How does a binder grip a surface where long, positively charged side chains lie beside flat aromatic rings? Lysines and arginines need polar partners to replace the water they give up, while rings offer faces for close packing. This site, on an integrase from Rhodanobacteraceae, poses both problems to a nanobody.

Target sequence: MTLRKPHSGKYLRPASEIALQSEQRLHKSLVRIGNDAAHYLRCFRTAHGRQLALNRVNAGIYVWTEAVWEHAPNRFQTMRKKRYTEHQPRIATLEANAARLYKGNPADYWCFPTLGDLDAFTDWYKAL

Starting nanobody: QVKLQESGGGLVQPGESLTLSCAVSVRISSIDLLGWYRQAPGKQREMVASIDSDGSTKYLDSVKGRFTVSRDNTKNTVKLQMNSLKPEDTAIYYCNAFRDYPGGPGDYWGQGTQVTVSS

Computed backbone of the complex, before any changes:
Amino acid sequence: MTLRKPHSGKYLRPASEIALQSEQRLHKSLVRIGNDAAHYLRCFRTAHGRQLALNRVNAGIYVWTEAVWEHAPNRFQTMRKKRYTEHQPRIATLEANAARLYKGNPADYWCFPTLGDLDAFTDWYKAL
Amino acid sequence: QVKLQESGGGLVQPGESLTLSCAVSVRISSIDLLGWYRQAPGKQREMVASIDSDGSTKYLDSVKGRFTVSRDNTKNTVKLQMNSLKPEDTAIYYCNAFRDYPGGPGDYWGQGTQVTVSS
Repeated sequence: MTLRKPHSGKYLRPASEIALQSEQRLHKSLVRIGNDAAHYLRCFRTAHGRQLALNRVNAGIYVWTEAVWEHAPNRFQTMRKKRYTEHQPRIATLEANAARLYKGNPADYWCFPTLGDLDAFTDWYKAL
Repeated sequence: QVKLQESGGGLVQPGESLTLSCAVSVRISSIDLLGWYRQAPGKQREMVASIDSDGSTKYLDSVKGRFTVSRDNTKNTVKLQMNSLKPEDTAIYYCNAFRDYPGGPGDYWGQGTQVTVSS
């Protein structure tokens, strides 16, 4: 599907190199869920059913998770960009692809500086 | 689009202070998280300080007590007061704004300003 801004737009940005590398790491560690054709997201779940969604089109390692910030180790506290309350809107693609991260549930949005930070976070997150 | 312009970098001696300033092109009351990152040669970019819409701040452990982030909604600026500077603080400092709306979550970056603390 080709995506365009209706009146003044450009094509959506392609997946960044770091996002593709992040996707490969997550695929080895977690169970892929959601629609393979989704442009913006690659979604995963842990063995325990917790969901995680990778933003494919930002330059950087950006991830939605279930709300876990109160339990997250201190090293990750500076990496959280936003906490969503269950009432706050968020990208609609999450509804079909990672419903536990969509409106109706609280969620966290993270930016990891390195692939190593992503790996360490994922190891912690999947043990929950 | 959010445009960010840093100023205030320079060359200083250890123990001296600098104030970095960042002009933001939109009302900063609409920004979810404002902050400062830095990148030294050969290292990854790291968050130094952030301030959210409620005024809550976070700091990198190595700068706590020395650096203070603040914002001025009237002037649409965010500042980083850097005291007791050390050679280890030498880096390019970037202003960053994170905003979820109107088009979904996004980060916006300034061009950076060099801070050099002589050894």

All structures and binding outcomes here come from computation, and none has been measured. Residues are numbered sequentially along each chain, not by an antibody scheme.

In the starting model, target Lys81 takes hydrogen bonds from binder Tyr37 and Asn96 and a salt bridge from binder Asp107. Target Lys82 pairs with binder Asp32 and Asp100, and the binder's CDR3 loop rests on nearby aromatic residues. Each design is made from, and compared with, the best one so far, called the parent.

## Design 1: F98Y

If we introduce F98Y, does predicted binding go down? Yes, it drops. Binder Phe98, in CDR3, lies against target Lys81, Lys82 and Tyr109. With tyrosine there, the binder cannot be placed reliably. The only addition is a hydroxyl, which suggests that this spot lacks either the room or a partner for it.

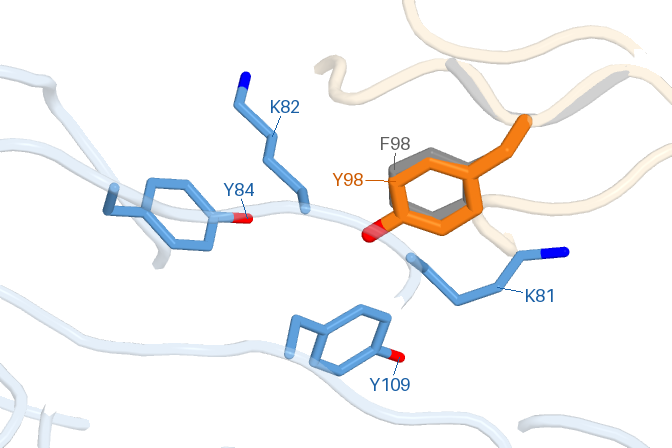
F98Y is overlaid on the parent's pose, with the old side chain gray, the new one orange, and target Lys81, Lys82, Tyr84 and Tyr109 blue. Each close-up shows one of several predicted models, with close polar atoms joined by dashes; a bond that most other predictions lack is treated as absent in the text.

## Design 2: N96F

What does N96F do to predicted affinity? It lowers it. Binder Asn96, in CDR3, hydrogen-bonds to target Lys81, and the mutant has no dependable binding mode. A bulky ring that cannot make this bond probably crowds the lysine while depriving it of a partner.

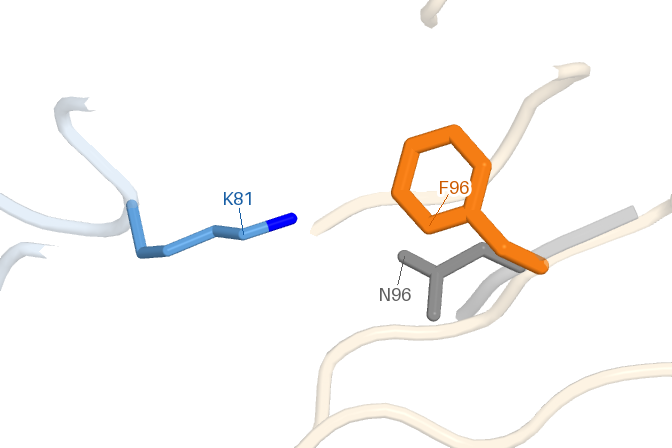
N96F is shown beside target Lys81.

## Design 3: D107S

True or false: would D107S cost the binder some predicted binding? True, binding is lost in the model. Binder Asp107, in CDR3, forms a salt bridge with target Lys81 and both touches and hydrogen-bonds to target Tyr62. The mutant's contacts are uncertain, but a shorter, uncharged serine is unlikely to serve both partners.

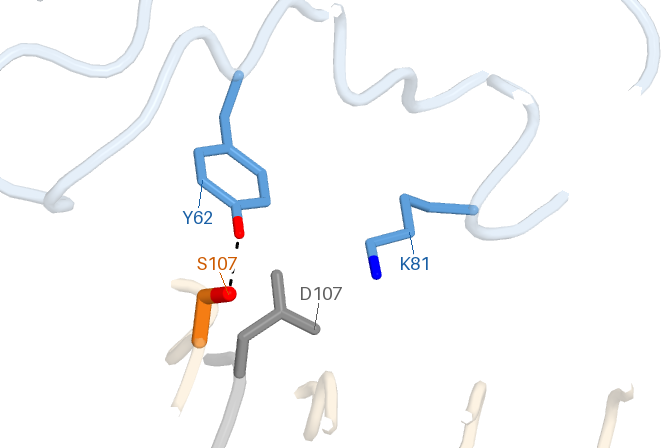
D107S is shown with target Tyr62 and Lys81.

## Design 4: N96Q

True or false: would N96Q boost predicted affinity? False; it stays about level, and the parent is kept. The binder's hydrogen bond from Asn96 to target Lys81 gives way to a glancing contact, and binder Asp100 loses its salt bridge to target Lys82. Since this costs so little, the trouble with N96F may be bulk or nonpolar character more than the missing bond.

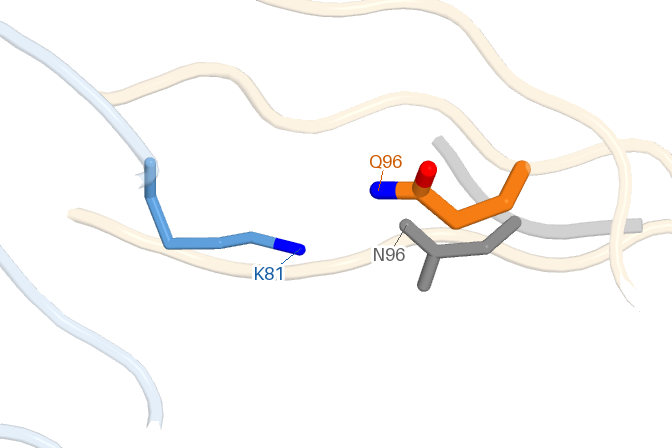
N96Q appears next to target Lys81.

## Design 5: Y101F+P105N

Which way does predicted affinity move with Y101F+P105N? Downward. In the parent's CDR3, Tyr101 leans on target Pro89, and Pro105 sits against target Trp64 and Tyr109. The mutant yields no trustworthy complex. Proline stiffens a loop and fits well on aromatic faces, so a flexible, polar asparagine could be costly, although the two mutations cannot be separated here.

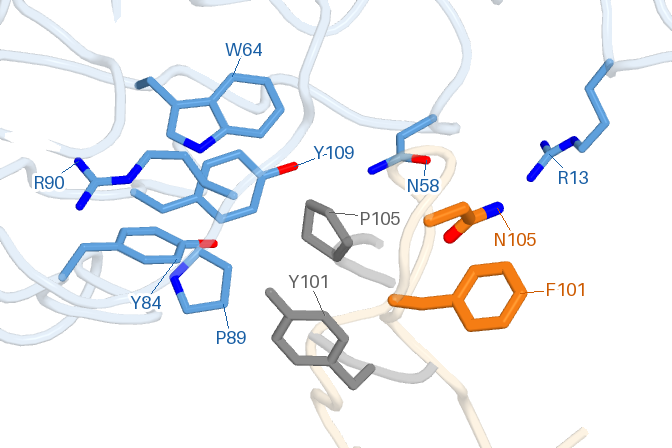
Y101F+P105N is overlaid on the parent's pose, near target Trp64, Pro89 and Tyr109.

## Design 6: P105M+D107K

How would you characterise the effect of P105M+D107K? Unfavourable: predicted binding suffers. The binder gives up the proline against target Trp64 and Tyr109 and the aspartate that holds target Tyr62 and Lys81, and its placement becomes unclear. The new lysine may repel target Lys81, but the methionine could contribute too.

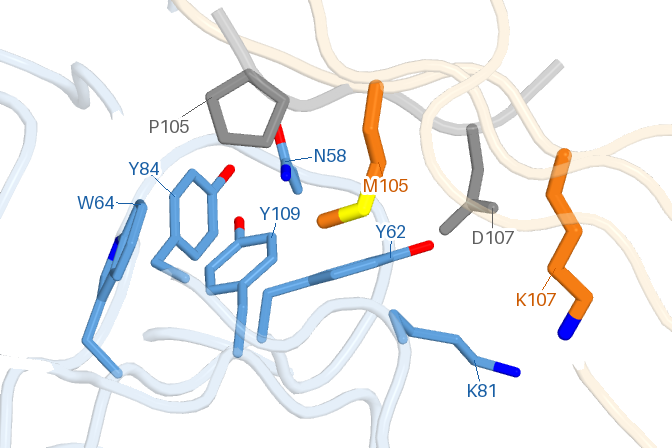
P105M+D107K is shown among target Tyr62, Trp64, Lys81 and Tyr109.

## Design 7: K58N

If we introduce K58N, does predicted binding go down? No, it holds about steady. Binder Lys58, in CDR2, sits near the similarly charged target Arg80. Asparagine removes that pairing and hydrogen-bonds to the backbone of target Gln77. These contacts look better, yet bring no clear gain, and the mutation is not carried forward.

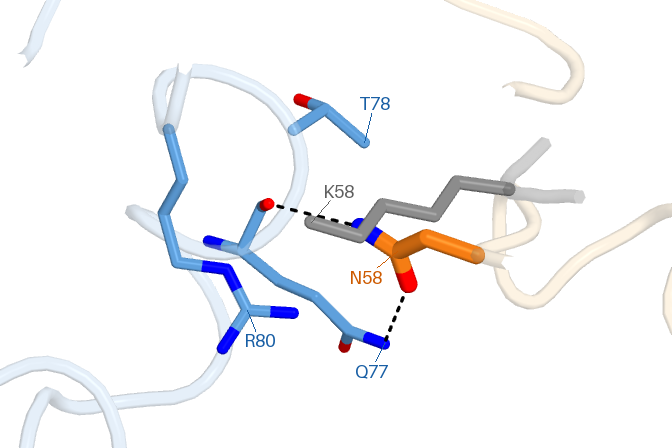
K58N is shown with target Gln77, Thr78 and Arg80.

## Design 8: D100E+P105L

What does D100E+P105L do to predicted affinity? It lowers it. Binder Asp100, in CDR3, pairs with target Lys82 and lies against target Tyr84, hydrogen-bonding to it. Glutamate keeps the charge but reaches farther, while leucine replaces the compact proline on target Trp64 and Tyr109. No reliable arrangement emerges, and either change of shape could be responsible.

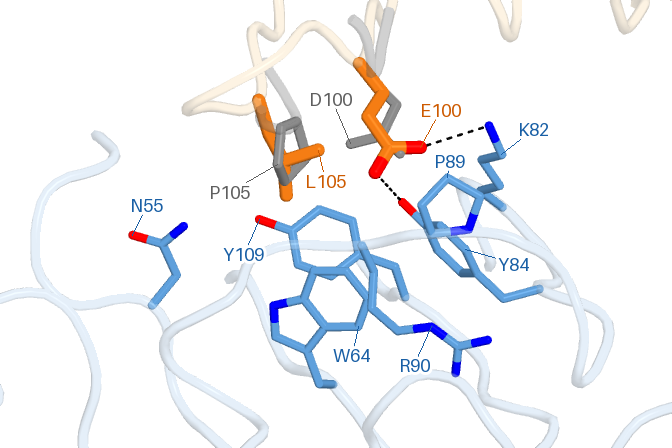
D100E+P105L appears with target Trp64, Lys82, Tyr84 and Tyr109.

## Design 9: Y101K

True or false: would Y101K cost the binder some predicted binding? False; it is roughly retained, and the parent stays. Binder Tyr101 touches target Pro89, whereas the lysine finds no lasting partner. The salt bridge from binder Asp100 to target Lys82 also goes. Both contacts therefore seem dispensable.

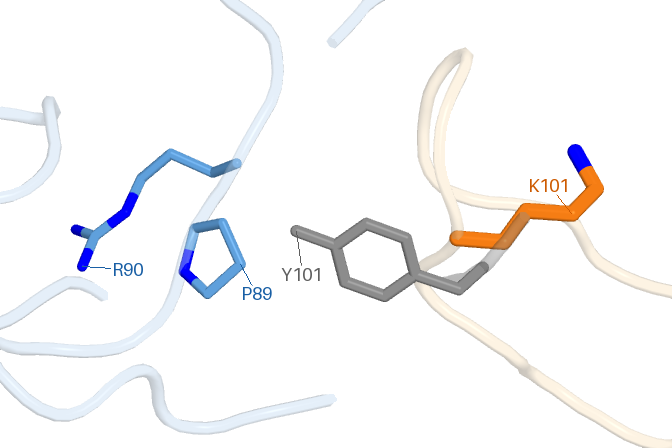
Y101K is shown near target Pro89 and Arg90.

## Design 10: F98Q+Y101A

True or false: would F98Q+Y101A boost predicted affinity? False; it goes down. The binder loses the ring that covers target Lys81, Lys82 and Tyr109 along with the ring on target Pro89, and the model no longer settles on a complex. Because position 101 tolerates lysine, suspicion falls on F98Q, though this pair cannot prove it.

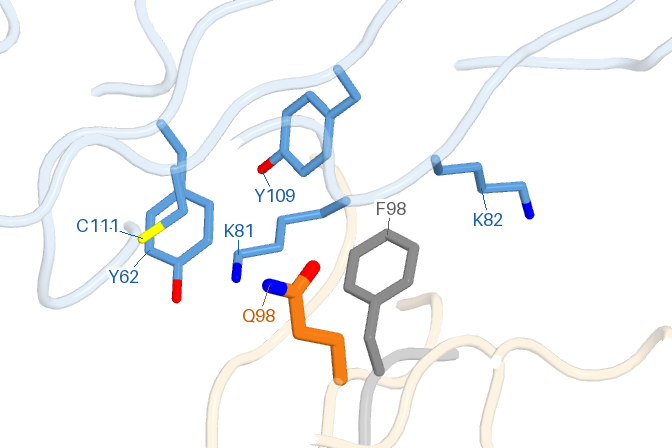
F98Q is shown with target Tyr62, Lys81, Lys82 and Tyr109.

## Design 11: Y101L

Which way does predicted affinity move with Y101L? Upward, and this design becomes the parent. The binder's tyrosine contact with target Pro89 disappears, and leucine makes no persistent contact in its place. The contacts do not explain the gain. Simply removing the ring seems insufficient, since lysine does that too; leucine may influence the shape of CDR3.

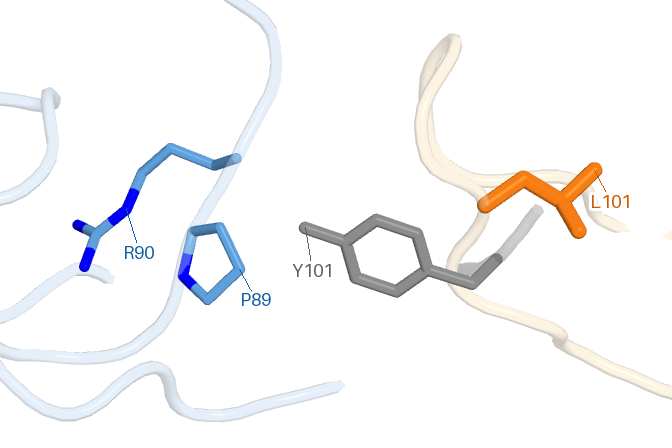
Y101L appears near target Pro89 and Arg90.

## Design 12: D32R+P105K

How would you characterise the effect of D32R+P105K? Very unfavourable: predicted binding suffers heavily. Binder Asp32, in CDR1, forms a salt bridge with target Lys82, and binder Pro105 rests on target Trp64 and Tyr109. With both replaced, no credible placement remains. Adding positive charge opposite a lysine-rich surface plausibly compounds the lost contacts.

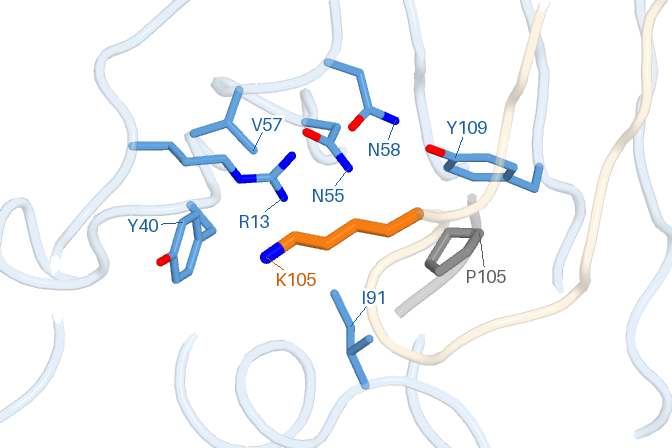
P105K is overlaid on the parent's pose, with target residues including Asn55, Ile91 and Tyr109.

## Design 13: G103M

If we introduce G103M, does predicted binding go down? No, it holds about steady, and the parent is unchanged. Binder Gly103, in CDR3, only grazes target Ile91, and methionine does the same. There appears to be room for a side chain, but little for this one to grip.

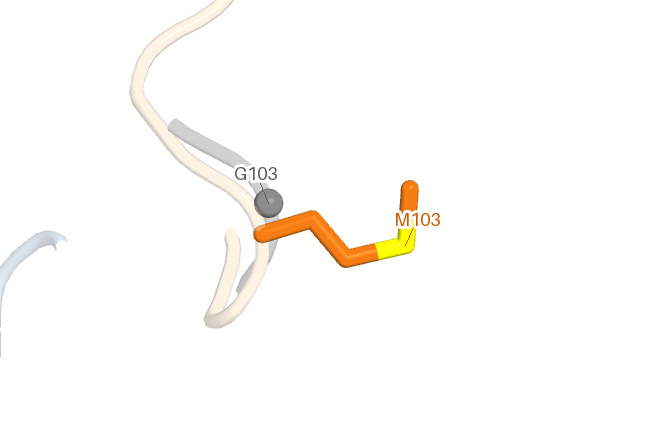
G103M is shown with no target residue close enough to draw.

## Design 14: D32P+P105T

What does D32P+P105T do to predicted affinity? It lowers it sharply. Proline at binder position 32 cannot form the salt bridge to target Lys82 and may distort CDR1. Threonine at 105 removes the ring that meets target Trp64 and Tyr109. The new contacts are unresolved, but changing these two positions is evidently costly even without adding a positive side chain.

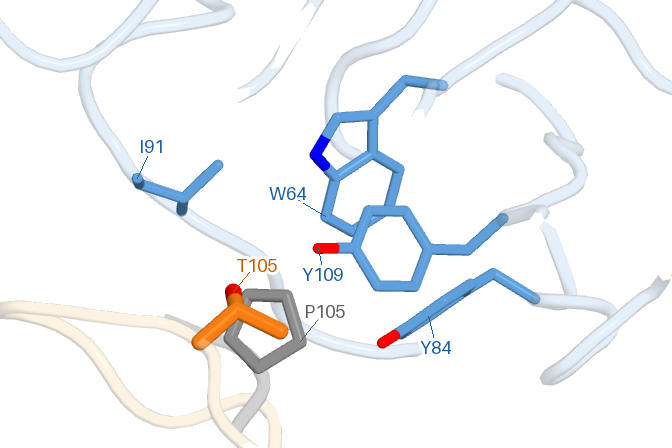
P105T is shown with target Trp64, Tyr84, Ile91 and Tyr109.

## Design 15: P102Y+G104Y

True or false: would P102Y+G104Y cost the binder some predicted binding? False; it gains, and both CDR3 mutations join Y101L in the parent. Binder Pro102 has no stable contact, whereas Tyr102 brushes target Pro89. Binder Tyr104 skims target Ile91, as the glycine does.

Between them, binder Gly103 gains a backbone-to-backbone hydrogen bond with target Ile91, while binder Asp100 loses its salt bridge to target Lys82. With such light side-chain contacts, the benefit may come from repositioning the loop. Neither tyrosine can be credited alone.

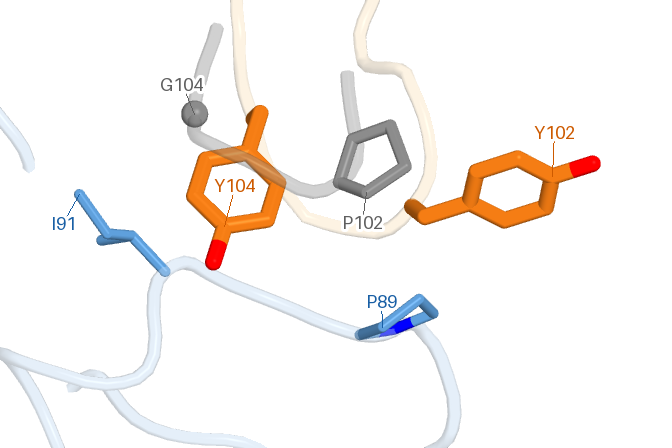
P102Y+G104Y is shown with target Pro89 and Ile91.

## Design 16: F98V+G103Y

True or false: would F98V+G103Y boost predicted affinity? False; it falls steeply, and the binding mode becomes uncertain. Valine is probably too short to replace binder Phe98 against target Lys81, Lys82 and Tyr109. Tyrosine at 103 may also disturb the backbone bond to target Ile91, which is absent from the earlier parent that tolerates methionine there.

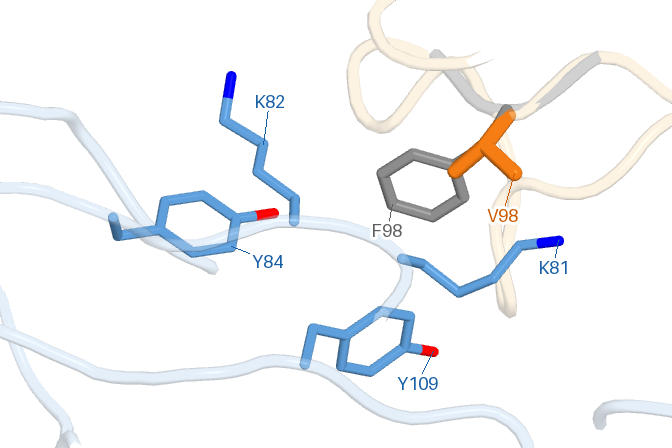
F98V is overlaid on the parent's pose, beside target Lys81, Lys82, Tyr84 and Tyr109.

## Design 17: F98E+P105L

Which way does predicted affinity move with F98E+P105L? Far downward. Binder Phe98 and Pro105 both meet target Tyr109, and without them no convincing complex forms. Glutamate might seem a good match for target Lys81 and Lys82, but phenylalanine probably uses their hydrocarbon stems, where a charge would fit poorly. Losing the proline on target Trp64 may add to the damage.

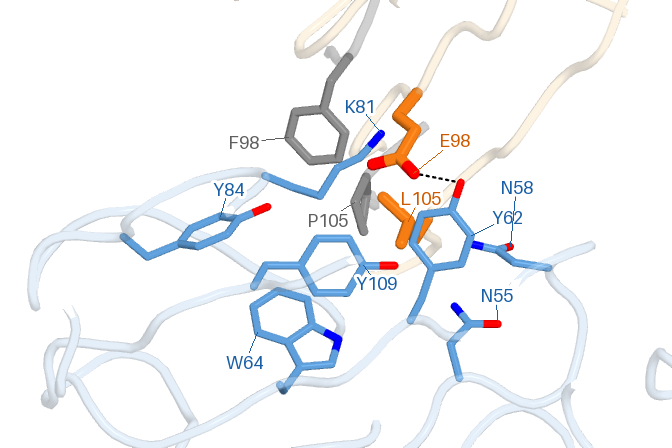
F98E+P105L appears among target Tyr62, Trp64, Lys81 and Tyr109.

## Design 18: I31F+L33Q

How would you characterise the effect of I31F+L33Q? Favourable: predicted binding improves, and both CDR1 mutations are kept. Binder Leu33 only lies against target Lys81. Glutamine keeps that contact and adds hydrogen bonds to Lys81 and to the backbone of target Arg80. Binder position 31 has no regular target contact before or after, and the bond from binder Gly103 to target Ile91 is lost. Glutamine's polar tip is the visible explanation, although an indirect effect of Phe31 cannot be excluded.

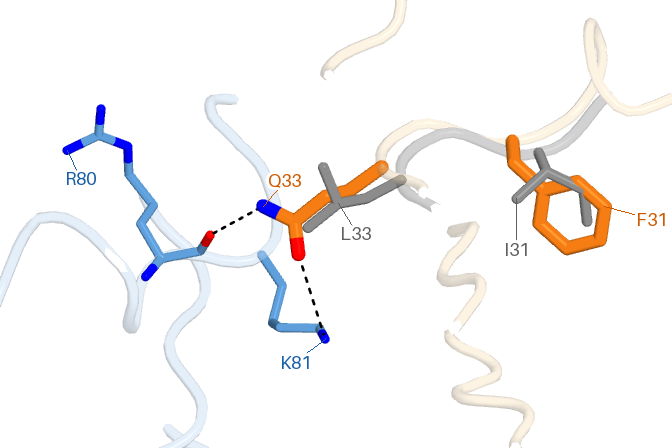
I31F+L33Q is shown with target Arg80 and Lys81.

## What the target wants

The best design carries I31F+L33Q+Y101L+P102Y+G104Y. It is predicted to bind far better than the starting nanobody, with a confidently modelled interface.

Final sequence: QVKLQESGGGLVQPGESLTLSCAVSVRISSFDQLGWYRQAPGKQREMVASIDSDGSTKYLDSVKGRFTVSRDNTKNTVKLQMNSLKPEDTAIYYCNAFRDLYGYPGDYWGQGTQVTVSS

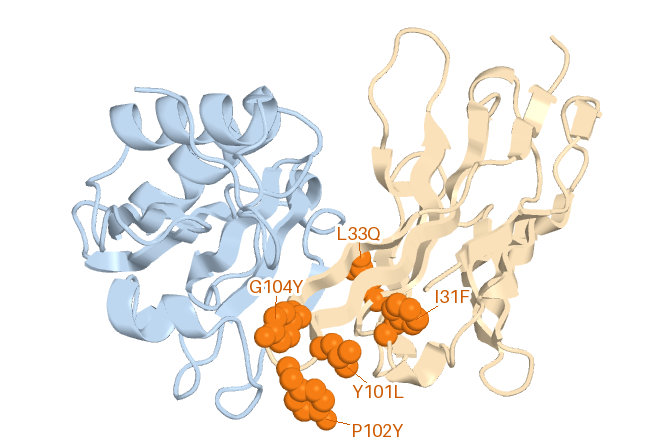
The whole final complex shows the target in pale blue and the binder in pale orange, with side chains that differ from the start as orange spheres.

The predictions favour polar partners around target Lys81: binder Gln33, Tyr37, an amide at 96, and Asp107, which also holds target Tyr62. Binder Asp32 supplies the salt bridge to target Lys82. Binder Asp100 keeps its hydrogen bond to target Tyr84, while its salt bridge appears optional.

They also favour closely fitting nonpolar rings: binder Phe98 against the target's Lys81, Lys82 and Tyr109, and binder Pro105 against its Trp64 and Tyr109. Every design that alters either fares worse, although Pro105, like Asp32, is only ever changed alongside another residue.

Binder positions 101 to 104 offer more freedom, with leucine at 101 and the tyrosine pair at 102 and 104 preferred, and Tyr102 finally resting on target Pro89. Binder position 58 accepts lysine or asparagine. The framework's Gln44 and Met47 touch target Thr114 and Thr78 respectively but, like Tyr37, are untested.

On the binder, the predictions argue against a bulky ring at 96, any of the tested substitutes for Phe98, replacing Pro105, and removing or reversing the negative charges at 32 and 107.